# Mutating a minibinder against an Spx/MgsR family protein

The binder covers an arginine-rich surface of an Spx/MgsR family RNA polymerase-binding regulatory protein from Aquisalimonas, where loops meet short stretches of helix. All structures and binding changes here come from computation, and none has been checked by measurement.

Target sequence: MVMLYGIRNCDTCRKALKWLESAGIEAGFHDFRRDGVPEARVQHWLQTLGAEQVISRRSPTWRKLGDADRARVDTAPVALVQEWPNLIRRPVLEDGGDVVVGFREAEYAERFGGGAA

Starting binder, 94 residues: TEFAKLEKIMSAMSDAEQSELEKEAEITLNRGAFLHGEFEVILAKLKSSPEAGSPKVKAQIDDTEFILALLSEIAMDAGLVIEVRKEIKRKAAQ

The binder's helix 3 runs across target R58, P60 and N9, while its N-terminus lies against target R33 and R34. Each step mutates the template, meaning the best design so far, and is compared with it. Mutations always refer to the binder.

## Step 1: D62Q and E73L

In helix 3, D62 forms a salt bridge with target R58, and E73 rests on target P60 while hydrogen-bonding to T61. Should the binder carry D62→Q + E73→L, its affinity is predicted to fall.

Q62 only grazes R58. L73 packs against target P60 and N86 but cannot hydrogen-bond to T61. The added nonpolar contact probably fails to repay the lost polar ones.

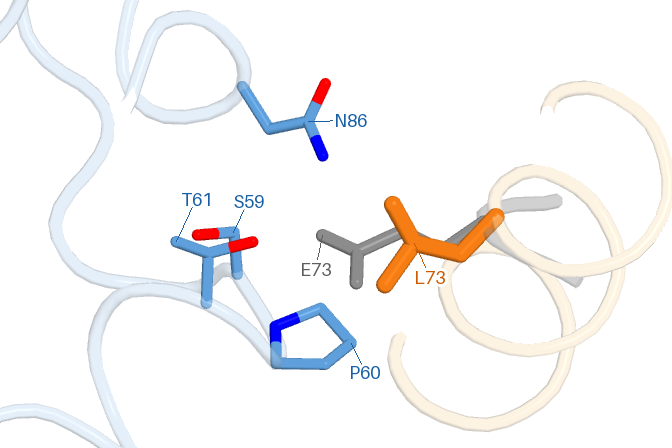
E73→L near target S59, P60, T61 and N86, with the old side chain gray, the new one orange and target residues blue. These views use one predicted model apiece and draw its polar contacts as dashes; the text goes by what most predictions agree on, which may be fewer bonds.

## Step 2: T1V and E87R

T1, in the N-terminal loop, leans on target R34, which also pairs with E87 of helix 3. The computed effect of T1→V + E87→R on binding is unfavorable.

V1 merely brushes target R33, R34 and G36, and R87 finds no lasting partner. Looser packing and the lost salt bridge could both contribute.

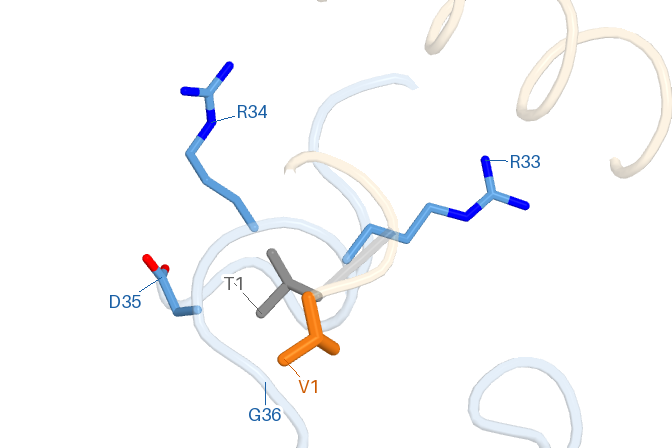
T1→V beside target R33, R34, D35 and G36.

## Step 3: D62S and E87R

D62 and E87 pair with target R58 and R34, respectively. With D62→S + E87→R, binding drops, per the model.

S62 hardly reaches R58, and R87 puts a positive charge near R34. Removing acids from an arginine-rich interface plausibly weakens its electrostatic attraction.

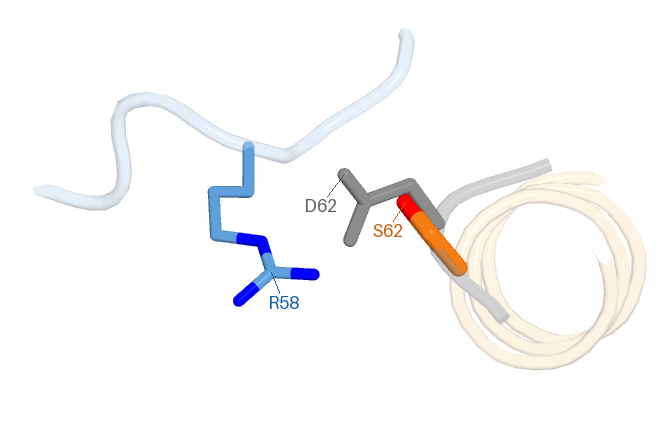
D62→S beside target R58.

## Step 4: E2A and E73R

E2, in helix 1, holds target R33 through packing, a salt bridge and a backbone hydrogen bond. E73 contacts target P60 and T61. The model suggests that E2→A + E73→R leaves affinity far lower than before.

No reliable binding arrangement emerges, so new contacts cannot be read. Losing both acids and adding an arginine likely suits this basic surface poorly.

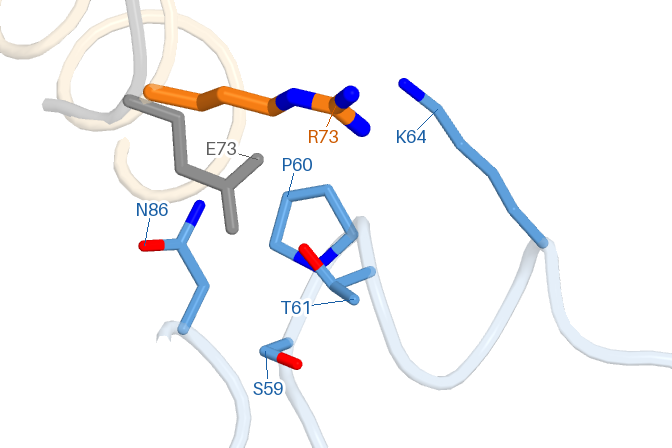
E73→R, laid onto the template's pose, near target S59, P60, T61, K64 and N86.

## Step 5: L70F and E83L

In helix 3, L70 packs against target P60, and binder E83 hydrogen-bonds to target N9 while sitting near the like-charged D31. The modeled complex suggests that L70→F + E83→L greatly loosens binding.

The binder's placement becomes uncertain. Leucine cannot make the side-chain hydrogen bond to N9, which may matter, but the phenylalanine's share cannot be separated.

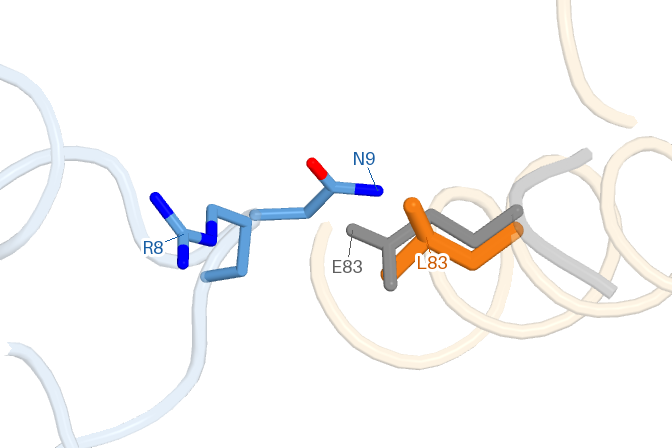
Binder E83→L near target R8 and N9.

## Step 6: E2Q and A69V

E2 grips target R33, and A69 in helix 3 lies against target P60. Should the binder carry E2→Q + A69→V, its affinity is expected to fall.

Q2 still packs on R33 but loses the salt bridge and backbone hydrogen bond. V69 touches target S59 as well as P60. The weaker hold on R33 may be responsible, or the branched valine may fit this helical position less well than alanine.

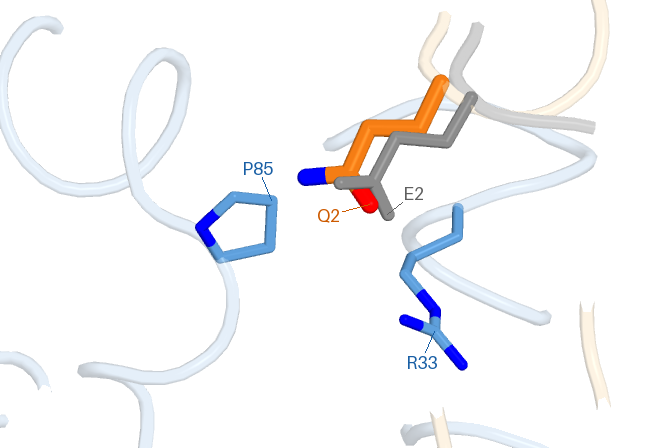
E2→Q near target R33 and P85.

## Step 7: D62S and E73T

D62 pairs with target R58, while E73 spans target P60 and T61. For D62→S + E73→T, the predicted effect on binding is unfavorable.

S62 makes no persistent contact, and T73 only skims target P60 and N86. Both replacements are polar but uncharged, and they seem too short to reach the original partners.

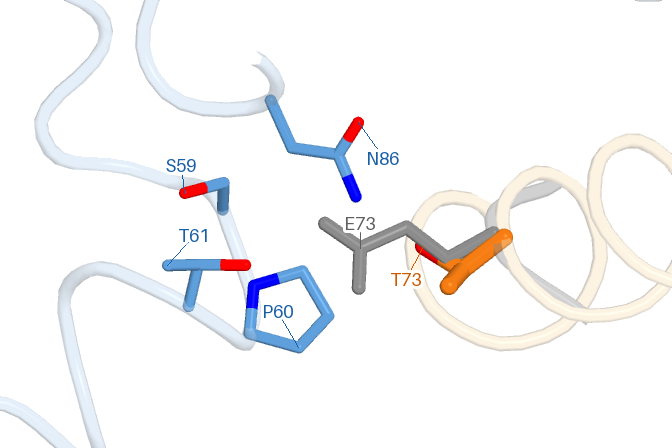
E73→T near target S59, P60, T61 and N86.

## Step 8: F3M and E87D

F3, in helix 1, packs on target R34 and shares a backbone hydrogen bond with R33. E87 pairs with R34. With F3→M + E87→D, binding holds about steady, per the model, and the template stays.

M3 keeps the backbone bond and packs against both arginines, while D87 keeps the salt bridge. Each replacement appears to supply the same chemistry as its predecessor.

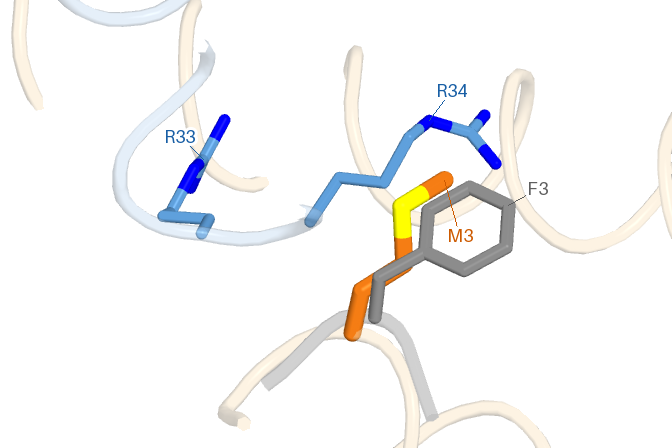
F3→M beside target R33 and R34.

## Step 9: E2Q and M76V

E2 engages target R33. M76, in helix 3, nestles against target I7, C10 and R90, and makes a backbone hydrogen bond to R33. The model suggests that E2→Q + M76→V leaves affinity far lower than before.

The complex has no dependable pose. E2→Q did less harm alongside A69→V, which casts suspicion on V76. Valine is short and branches near the backbone, so it may fill the methionine's site poorly.

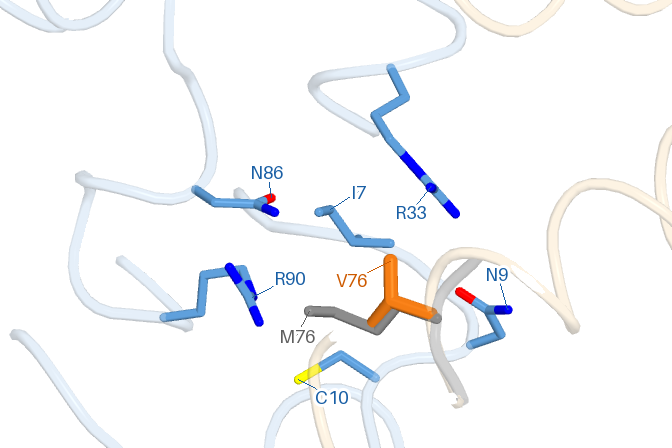
M76→V among target I7, N9, C10, R33, N86 and R90.

## Step 10: T1K and E2R

T1 lies on target R34, and E2 pairs with target R33. The modeled complex suggests that T1→K + E2→R sharply loosens binding.

The binder does not settle into a trustworthy position. Positive side chains now occupy the segment that met these arginines, making repulsion a likely explanation.

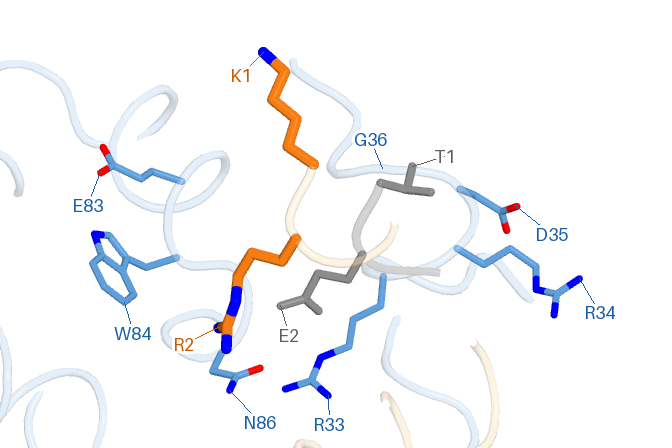
T1→K + E2→R near target R33, R34, D35 and G36.

## Step 11: A69V and D77E

A69 touches target P60, and D77, further along helix 3, forms a salt bridge with target R33. Should the binder carry A69→V + D77→E, its predicted affinity falls.

E77 keeps the bridge, and V69 adds contact with target S59. Binder D62 also gains a backbone hydrogen bond to R58, and F66 reaches S59. These contacts do not explain the decline, though both variants containing V69 fare worse.

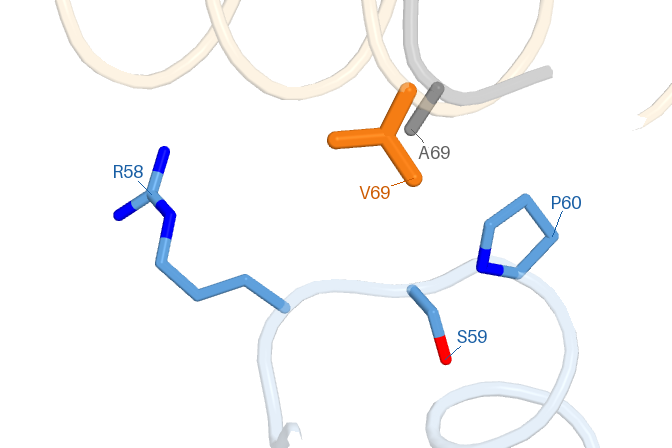
A69→V near target R58, S59 and P60.

## Step 12: F3Q and F66P

F3 contacts target R33 and R34, while F66 in helix 3 covers target P60 and R63. The computed effect of F3→Q + F66→P on binding is unfavorable.

Q3 preserves the contacts of F3, but P66 retains only R63. Proline is the likelier culprit, since it gives up the packing on P60 and tends to distort helices.

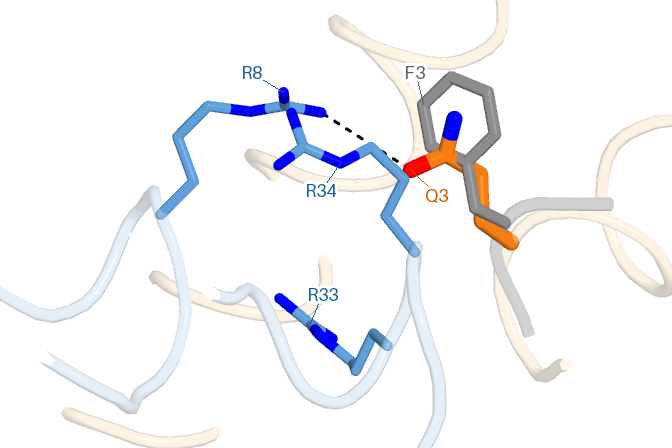
F3→Q near target R8, R33 and R34.

## Step 13: E65K and E83Q

E65, in helix 3, pairs with target R58. Binder E83 hydrogen-bonds to target N9, close to D31. With E65→K + E83→Q, modeled binding holds about steady, and the template is unchanged.

K65 loses steady contact with the target. Q83 keeps the N9 bond, packs on target R8 and removes the like charge near D31. Either the E65 bridge is worth little, or the glutamine offsets its loss.

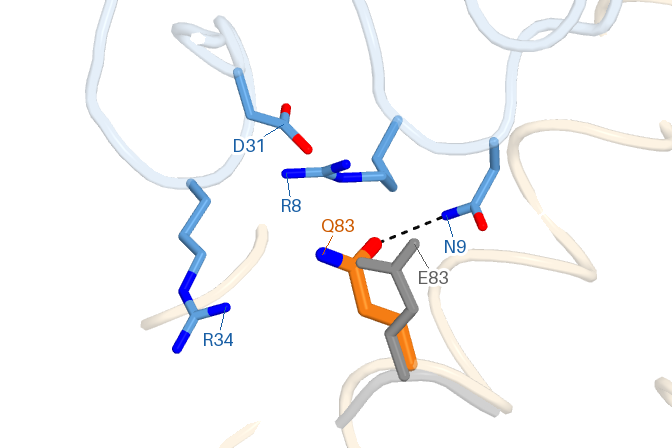
Binder E83→Q near target R8, N9, D31 and R34.

## Step 14: I9K and G79Y

I9, in helix 1, has no regular contact with the target. G79, in helix 3, makes a backbone hydrogen bond to target N9. The model suggests that I9→K + G79→Y leaves affinity higher than before, and both mutations enter the template.

K9 also stays clear of the target, while Y79 packs against target R8 and N9. The ring adds surface where glycine had no side chain, and replacing glycine may steady the helix. An indirect contribution from K9 remains possible.

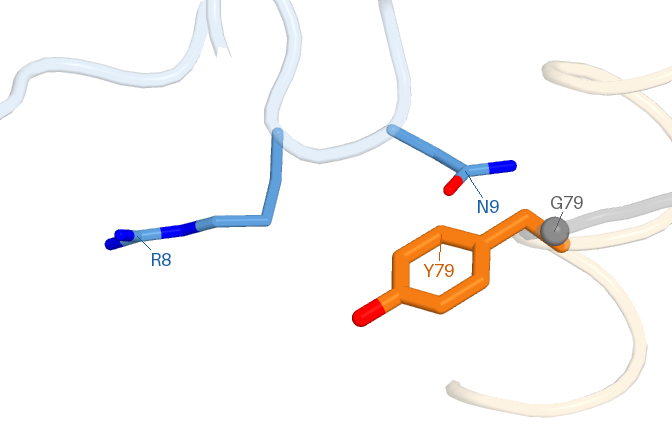
G79→Y beside target R8 and N9.

## Step 15: D62E and Y79S

D62 pairs with target R58, and Y79 lies on target R8 and N9. The modeled complex suggests that D62→E + Y79→S makes little difference to binding, so the template stands.

E62 loses its hold on R58 despite keeping the charge, and S79 touches only N9. Meanwhile binder E83 picks up a hydrogen bond to N9 and a salt bridge with target R34, which may compensate. Neither the D62 bridge nor the ring at 79 appears indispensable.

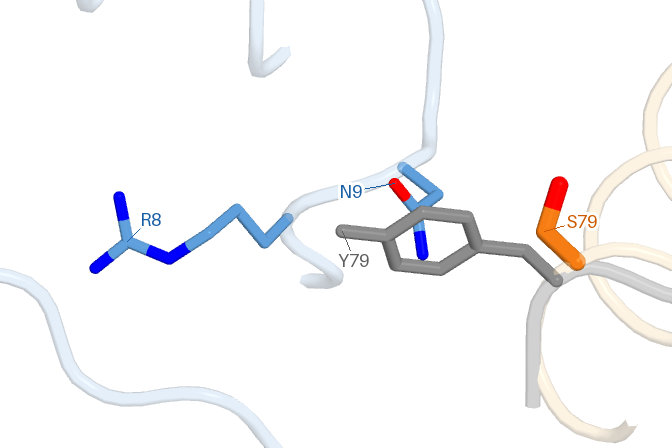
Y79→S beside target R8 and N9.

## Step 16: E2Y and F66D

E2 holds target R33, and F66 packs against target P60 and R63. Should the binder carry E2→Y + F66→D, its affinity is predicted to fall.

Y2 packs on target R33 and P85 and hydrogen-bonds to the backbone of target E83. D66 forms salt bridges with target R58 and R63. Binder H36 gains contact with target D11, and E73 bonds to S59. However, both position 66 and A69 leave P60. The new polar contacts may not make up for that packing and the looser hold on R33.

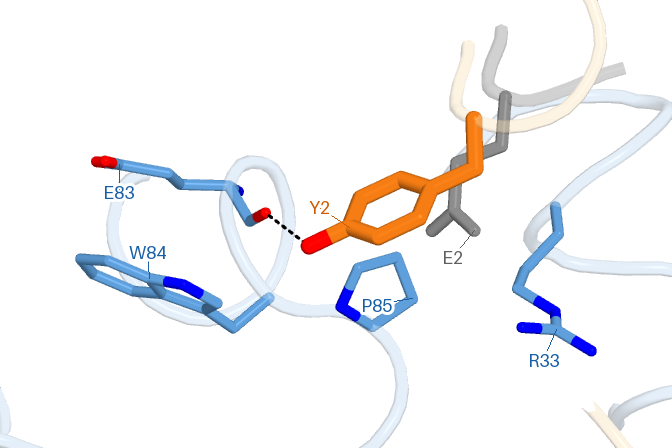
E2→Y near target R33, E83, W84 and P85.

## Step 17: E40K and M76L

E40, in helix 2, sits near the like-charged target D11. M76 packs on target I7, C10 and R90, with a backbone hydrogen bond to R33. The predicted effect of E40→K + M76→L on binding is favorable, and the template takes both.

K40 removes the repulsion with D11, although it lies near target K15, another like charge. L76 keeps I7, C10 and the backbone bond, exchanging R90 for N9. Binder E83 gains bonds to target N9 and R34, while E2 loses its R33 salt bridge. Relief of repulsion, a better leucine fit or both could account for the improvement.

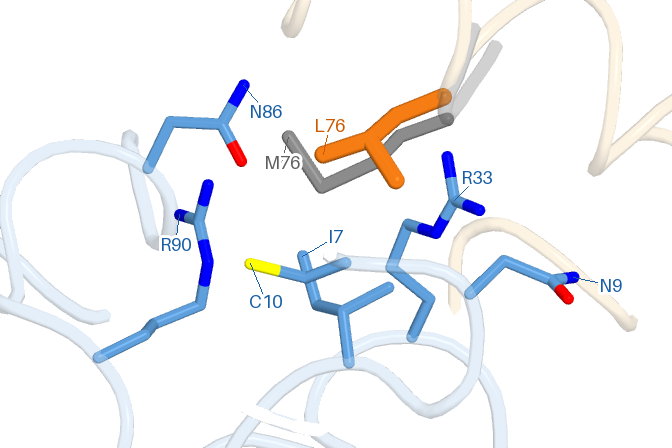
M76→L among target I7, N9, C10, R33, N86 and R90.

## Step 18: F66Y and E73Y

F66 covers target P60 and R63, and E73 contacts target P60 and T61. With F66→Y + E73→Y, binding drops, per the model.

Y66 keeps the same partners. Y73 packs on P60 and target N86 and hydrogen-bonds to the N86 backbone, but gives up T61. Binder E83 also loses its bond to target N9. As with the other replacements of E73, losing the acid and its T61 bond is a plausible cost.

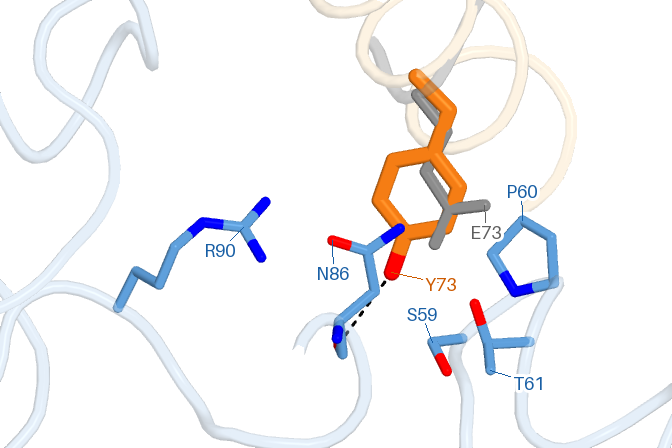
E73→Y near target S59, P60, T61, N86 and R90.

## Step 19: L70Y and A75Y

L70 packs on target P60, while A75, also in helix 3, makes no sustained target contact. The model suggests that L70→Y + A75→Y leaves affinity about where it was, and neither is kept.

Y70 stays on P60, and Y75 hydrogen-bonds to the backbone of target D11. Binder H36 packs on D11, and K40 forms a salt bridge with it. Why these additions bring no gain is unclear. The tolerance of a ring at 70 does suggest that E83→L was the larger problem in step 5.

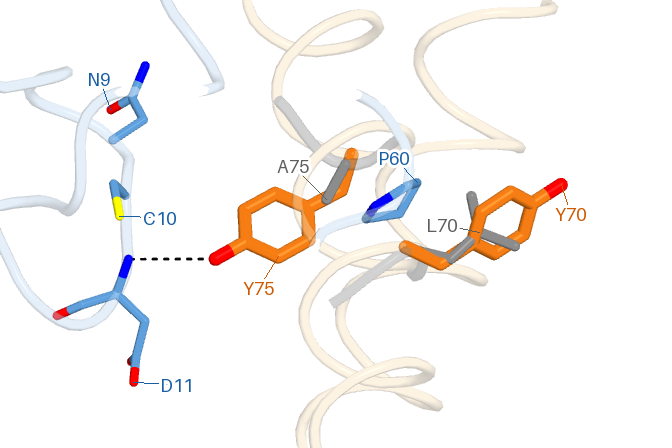
L70→Y + A75→Y near target N9, C10, D11 and P60.

## The best design

The best design comes from step 17 and carries I9→K + E40→K + M76→L + G79→Y. It is predicted to bind far better than the starting binder, with a confidently modeled interface.

Final sequence: TEFAKLEKKMSAMSDAEQSELEKEAEITLNRGAFLHGEFKVILAKLKSSPEAGSPKVKAQIDDTEFILALLSEIALDAYLVIEVRKEIKRKAAQ

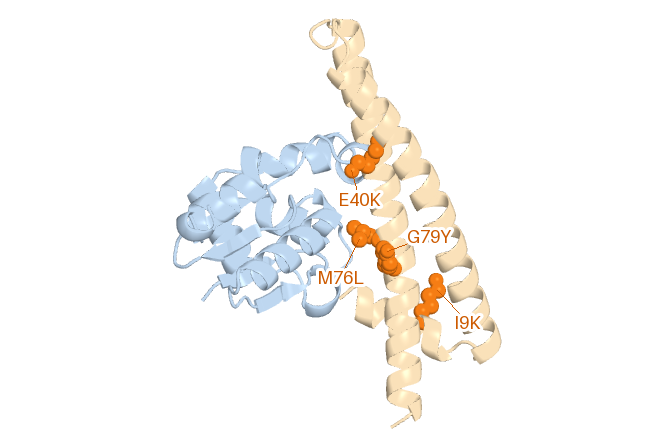
The final complex, with the target pale blue, the binder pale orange and the side chains that differ from the start as orange spheres.

## What this target wants

The predictions favor a helix that combines nonpolar packing with well-placed acids, though the paired mutations make individual preferences inferences. Binder F66, A69, L70 and E73 cover target P60. A hydrophobic ring suits 66, alanine suits 69, and leucine or tyrosine fits 70. Glutamate is favored at 73, where it reaches target T61. D62 and E65 pair with target R58, but each bridge can be lost without a net predicted penalty when other contacts form.

Near target I7, N9 and C10, the predictions favor leucine at binder position 76, tyrosine or serine at 79, and a hydrogen-bonding glutamate or glutamine at 83. Against target R33 and R34, they favor keeping T1, E2 and L80, with phenylalanine or methionine at 3. The best design also has lysines at 9 and 40, the latter replacing an acid near target D11.

The predictions argue against positive charges at binder positions 1, 2, 73 and 87, valine at 69 or 76, proline or aspartate at 66, and leucine at 83. Extra contacts alone do not reliably improve modeled binding, especially when they displace the packing on target P60 or the hydrogen bond to T61.